Engineer: The target is nitrogen regulatory protein: MNRLAKLLPPGNITLDVSVTSKKRVFEQAGLLFENNHGVARATVTDNLFARESLGSTGLGAGVAIPHGRIKGLKQPLAAFMRLAEPIPFESPDGKPVSLLIFLLVPEQATQQHLEILSEIAQLLSDRDMREGLATLPTSEAVHQLLTEWHP

The starting minibinder is: SEQEEFNKINEMLLSLIEQEAALVFEALPEVLNDPKGRKEVHKLIKKWKKLALKALKANADLDFKKAYKLIDKLEDVLDEIKEIIEKARQ

Analyst: All structures and binding effects here are computed predictions, not laboratory measurements.

Engineer: I only have budget for variants that improve binding. Does Glu5Lys with Ala21Leu qualify?

Analyst: It doesn't; predicted binding is flat. On the binder's first helix, position 5 makes no steady target contact either way. Leu21 rests against target Ala121, which alanine only grazed, but binder Lys49 loses its hydrogen bond to target Ser118, perhaps offsetting that. The start remains the baseline.

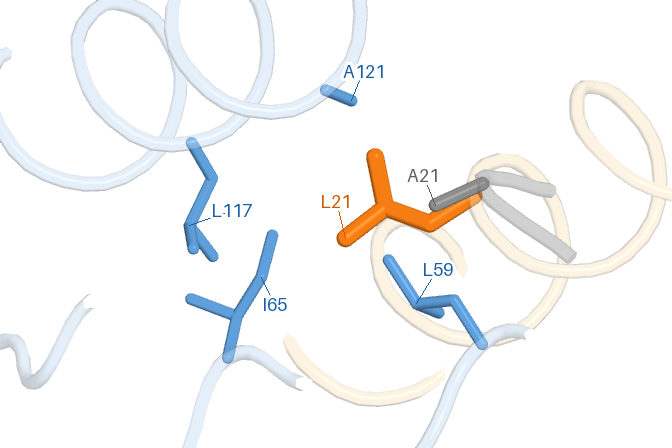
Ala21Leu, with the old side chain gray, the new one orange, and target Leu59, Ile65, Leu117 and Ala121 blue. In every panel, a dashed line is a polar contact in that particular model; the discussion ignores those that don't recur across predictions.

Engineer: Relative to the baseline, would Ala52Tyr be expected to raise or lower binding?

Analyst: Neither; predicted binding is about unchanged, so the baseline stays. Both side chains reach from the second helix to target Leu114. Contacts along the binder's first helix rearrange, and its Lys49 again loses the bond to target Ser118.

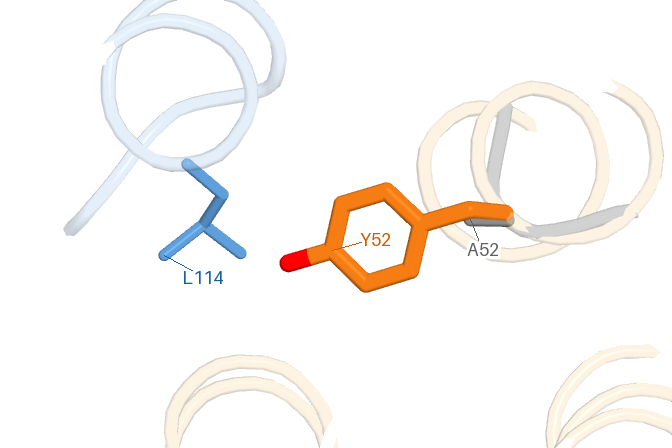
Ala52Tyr beside target Leu114, with the old binder laid onto the new pose.

Engineer: Is binding better after Glu30Tyr and Leu56His, or not?

Analyst: Not; it's predicted to be far worse, and both are dropped. The swaps remove Glu30's salt bridge to target Arg130 and put a polar ring where Leu56 meets target Thr110, Gln111 and Leu114. Either could be costly, but the variant has no reliable modelled placement to inspect.

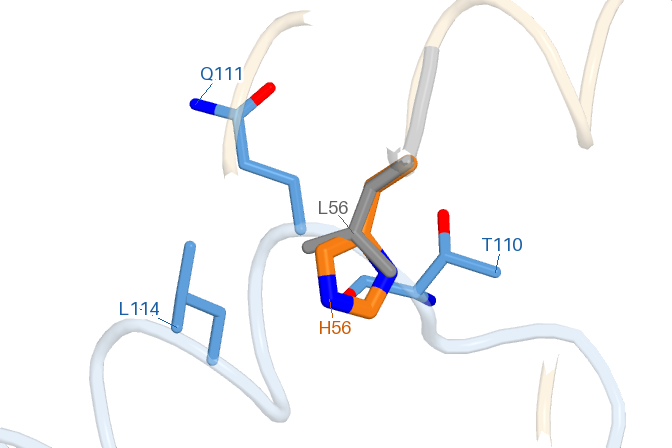
Leu56His near target Thr110, Gln111 and Leu114, with the variant laid onto the earlier pose.

Engineer: Is the binder worse than the baseline after Ala52Phe?

Analyst: No, it's predicted to bind better and becomes the baseline. Phe52 keeps the contact with target Leu114, which binder Leu13 and Leu14 now also reach. The ring plausibly buries more nonpolar surface than alanine. Tyrosine's hydroxyl may cancel that benefit, though the similar contacts don't settle it.

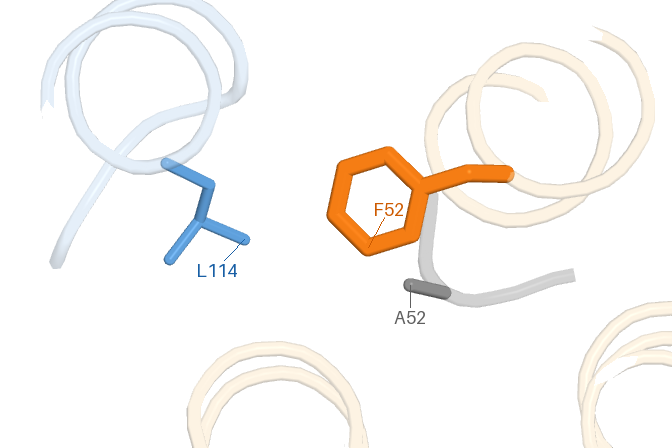
Ala52Phe beside target Leu114.

Engineer: If Pro29Met and Leu53Arg were made, would binding suffer?

Analyst: No, predicted binding improves greatly, and both join the baseline. Pro29 has no steady target contact, whereas Met29 lies against target Ser125 and Arg130. On the second helix, Leu53 only touches target Glu115, while Arg53 pairs with its negative charge and contacts target Gln111. The whole binder also shifts, so neither swap can take the credit alone.

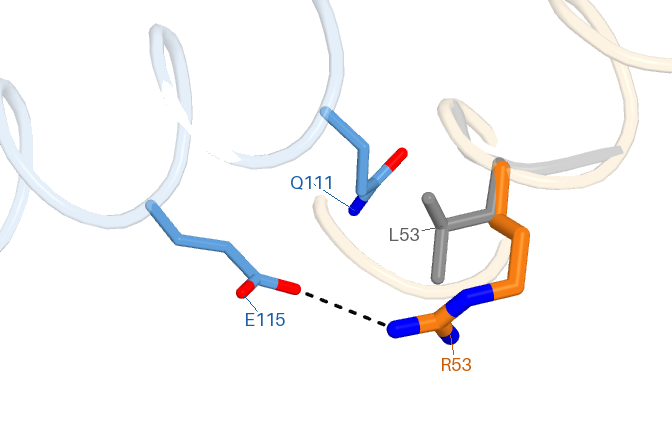
Leu53Arg near target Gln111 and Glu115, with the old binder laid onto the new pose.

Engineer: Should Phe25Ala be considered a downgrade from the baseline?

Analyst: Yes, a large predicted downgrade, so Phe25 stays. Its ring extends from the first helix into a mostly nonpolar target patch of Leu59, Gly60, Val63, Ala121, Leu124 and Ser125. A methyl group probably cannot fill that space, and the variant can't be placed with confidence.

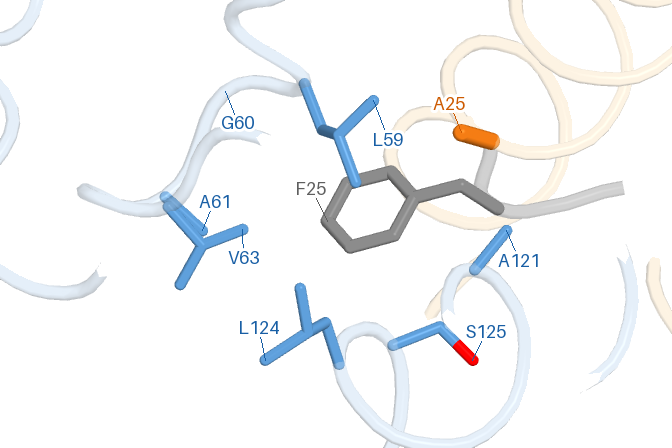
Phe25Ala among target Leu59, Val63, Ala121 and Leu124.

Engineer: Does Phe25Trp with Ile45Gln qualify as an improvement?

Analyst: It doesn't; predicted binding falls sharply, and neither is kept. Trp25 covers the same patch plus target Ala61. On the second helix, Gln45 trades isoleucine's packing against target Gln122 for hydrogen bonds to it and Ser118. Crowding by the larger ring or burial of a polar amide might be responsible, but the contacts don't establish either.

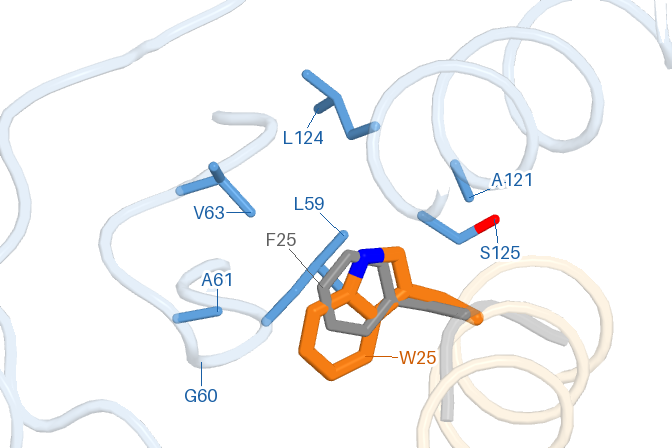
Phe25Trp among target Leu59, Ala61, Val63 and Leu124.

Engineer: Would Ile45Leu with Phe52Asn raise or lower binding?

Analyst: Lower it, and by a lot in the prediction, so the baseline stands. Leu45 touches target Gln122 as isoleucine does, but the small, polar Asn52 loses phenylalanine's hold on target Thr110 and Leu114. That makes position 52 the likelier cause, though the swaps aren't separated.

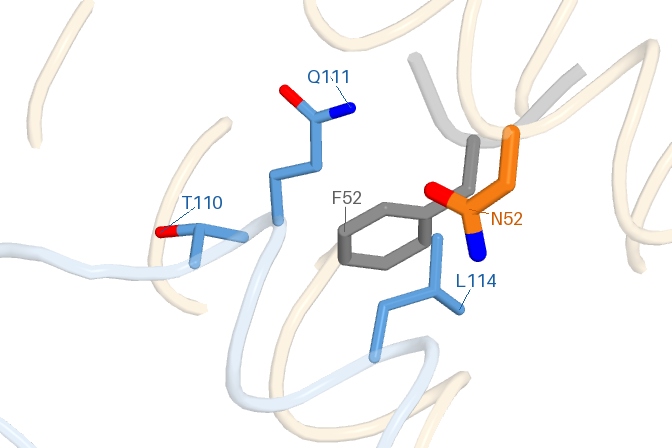
Phe52Asn near target Thr110, Gln111 and Leu114.

Engineer: Is binding better after Glu18Asp and Leu32Glu, or not?

Analyst: Better, yes, as modelled, and both enter the baseline. The shorter Asp18 on the first helix retains the salt bridge to target Arg51 and the hydrogen bond to target His67. In the binder's loop, Glu32 lies against target Arg127 as leucine does, but adds a salt bridge. That charge pairing may help, though either swap could contribute.

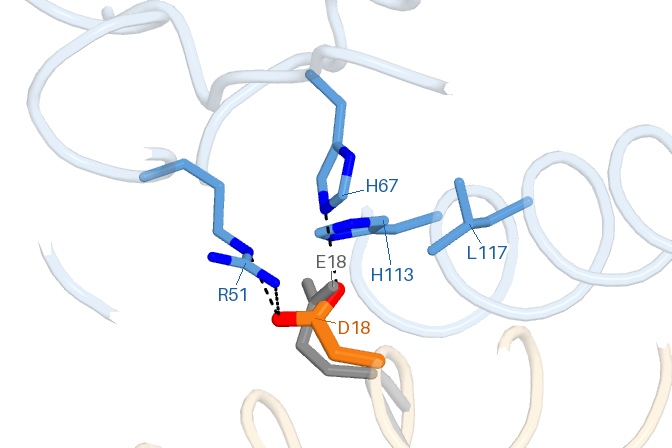
Glu18Asp near target Arg51, His67, His113 and Leu117.

Engineer: Is the binder worse after Arg53Leu?

Analyst: No, it's predicted to bind about the same, and Arg53 stays. Leucine still touches target Gln111 but gives up the backbone hydrogen bond there and the salt bridge to target Glu115. Binder Lys49 now pairs with that glutamate, which may compensate.

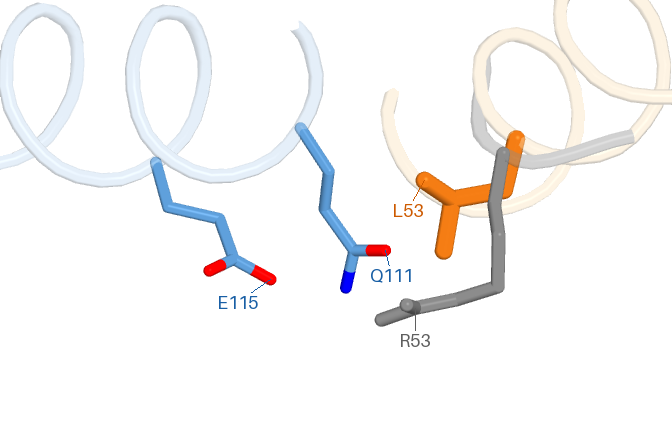
Arg53Leu near target Gln111 and Glu115.

Engineer: Would binding suffer with Glu20Asn and Arg38Lys?

Analyst: No, it's expected to hold steady, leaving the baseline as it is. Glu20 on the first helix hydrogen-bonds to target Ser118, while Asn20 only brushes that serine and Leu114, so the bond seems dispensable. Neither side chain at binder position 38 engages the target steadily.

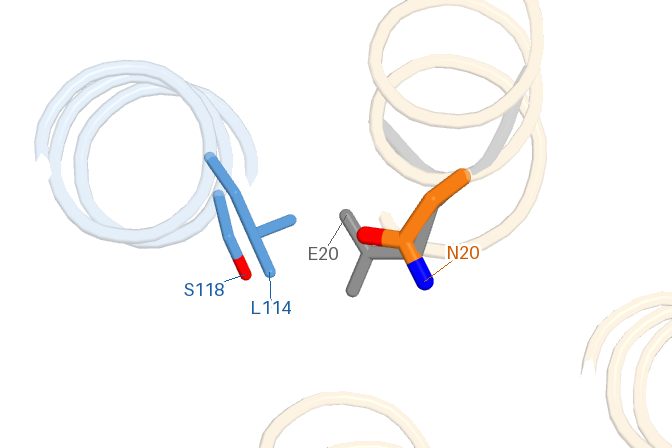
Glu20Asn near target Leu114 and Ser118.

Engineer: Should we consider Ala22Ile with Lys49Arg a downgrade?

Analyst: No, essentially a lateral move in the prediction, and neither is carried forward. Binder position 22 only skims target Leu59, even with the larger side chain. Arg49 keeps lysine's contact with target Glu115 but comes near target Arg3, a like charge, so it offers no evident advantage.

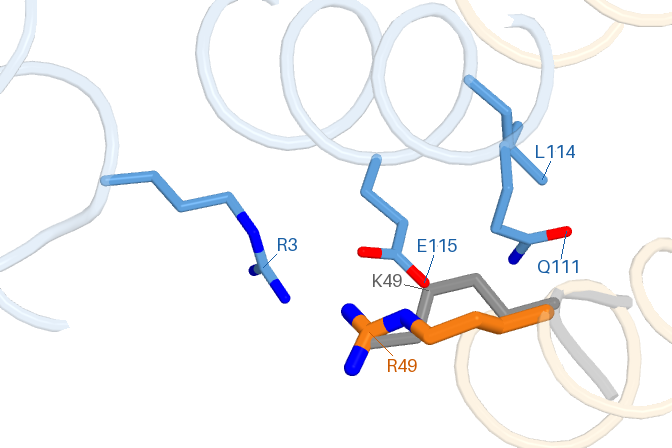
Lys49Arg near target Arg3, Gln111, Leu114 and Glu115.

Engineer: Does Ile17His with Arg53Tyr qualify for my budget?

Analyst: It doesn't; predicted binding goes down, so the baseline holds. Ile17 on the first helix sits against target His113, Leu114 and Leu117. His17 keeps both leucines and hydrogen-bonds to the Leu114 backbone, but loses His113. Tyr53 replaces the salt bridge to target Glu115 with a hydrogen bond and packing. Since leucine is tolerated at 53, a polar ring at 17 is the stronger suspect, though unproven.

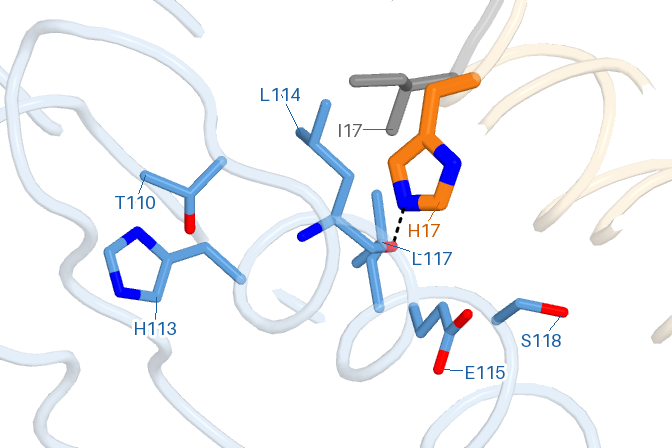
Ile17His near target His113, Leu114 and Leu117.

Engineer: Would Met29Gln raise or lower binding?

Analyst: Neither; modelled binding is about level, and Met29 stays. Glutamine loses methionine's contact with target Ala61, keeps Ser125, and hydrogen-bonds to Arg130 instead of resting against it. This partly polar spot seems to accept either long, flexible side chain.

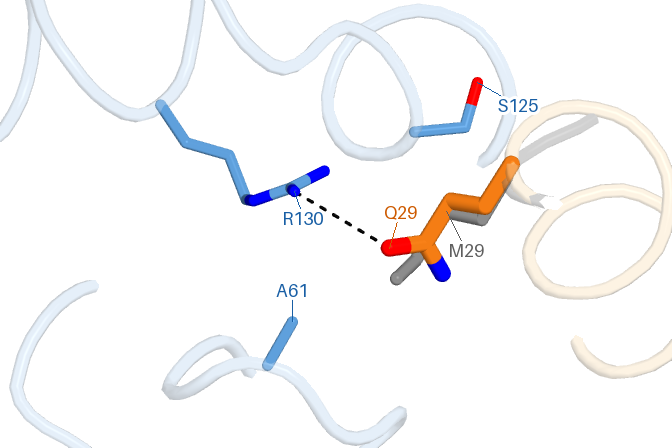
Met29Gln near target Ala61, Ser125 and Arg130.

Engineer: Is binding better after Glu20His and Glu80Gln, or not?

Analyst: Not better; it's predicted to be about unchanged, so neither is kept. His20 preserves the hydrogen bond to target Ser118 and adds packing there and on Leu114, with no apparent benefit. Position 80, on the binder's third helix, has no steady target contact before or after.

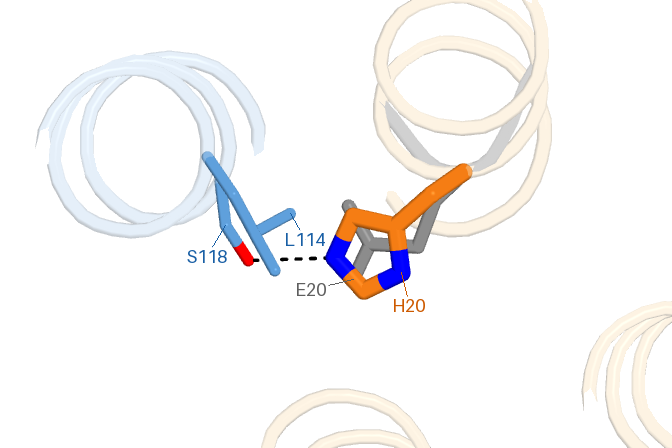
Glu20His near target Leu114 and Ser118.

Engineer: Which design is best overall?

Analyst: The one carrying Glu18Asp, Pro29Met, Leu32Glu, Ala52Phe and Leu53Arg, predicted to bind far better than the start, with a confidently modelled interface: SEQEEFNKINEMLLSLIDQEAALVFEALMEVENDPKGRKEVHKLIKKWKKLFRKALKANADLDFKKAYKLIDKLEDVLDEIKEIIEKARQ

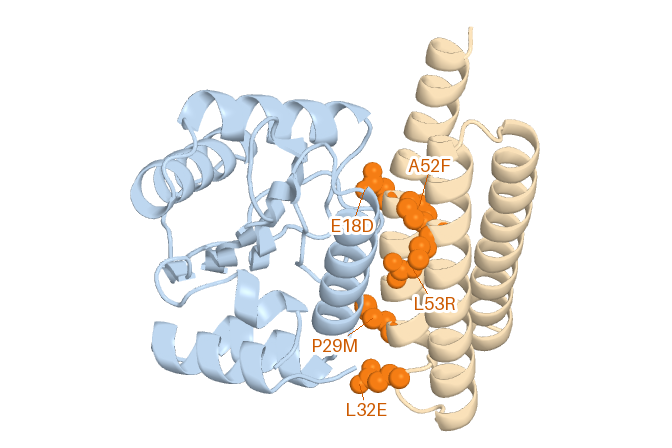
The final complex, with the target pale blue, the binder pale orange, and side chains that differ from the start as orange spheres.

Engineer: What does this target want from a binder?

Analyst: The predictions favor nonpolar cover for two patches. Binder Phe25 fills the one around target Leu59, Val63 and Leu124. Binder Ile17, Trp48, Phe52 and Leu56 cover the target helix from Thr110 to Leu117. The two phenylalanines have the clearest support from single swaps.

Around those patches, the favored design matches charges: acids at binder 18 and 32 face target Arg51 and Arg127, and a base at 53, or perhaps 49, faces target Glu115. Methionine or glutamine suits binder position 29, while position 20 is tolerant.

The predictions argue against shrinking Phe25. Less certainly, because those swaps come in pairs, they also disfavor tryptophan at 25, tyrosine at 30, and polar replacements at 17, 45, 52 and 56. An extra contact or hydrogen bond alone is no reason to expect tighter binding.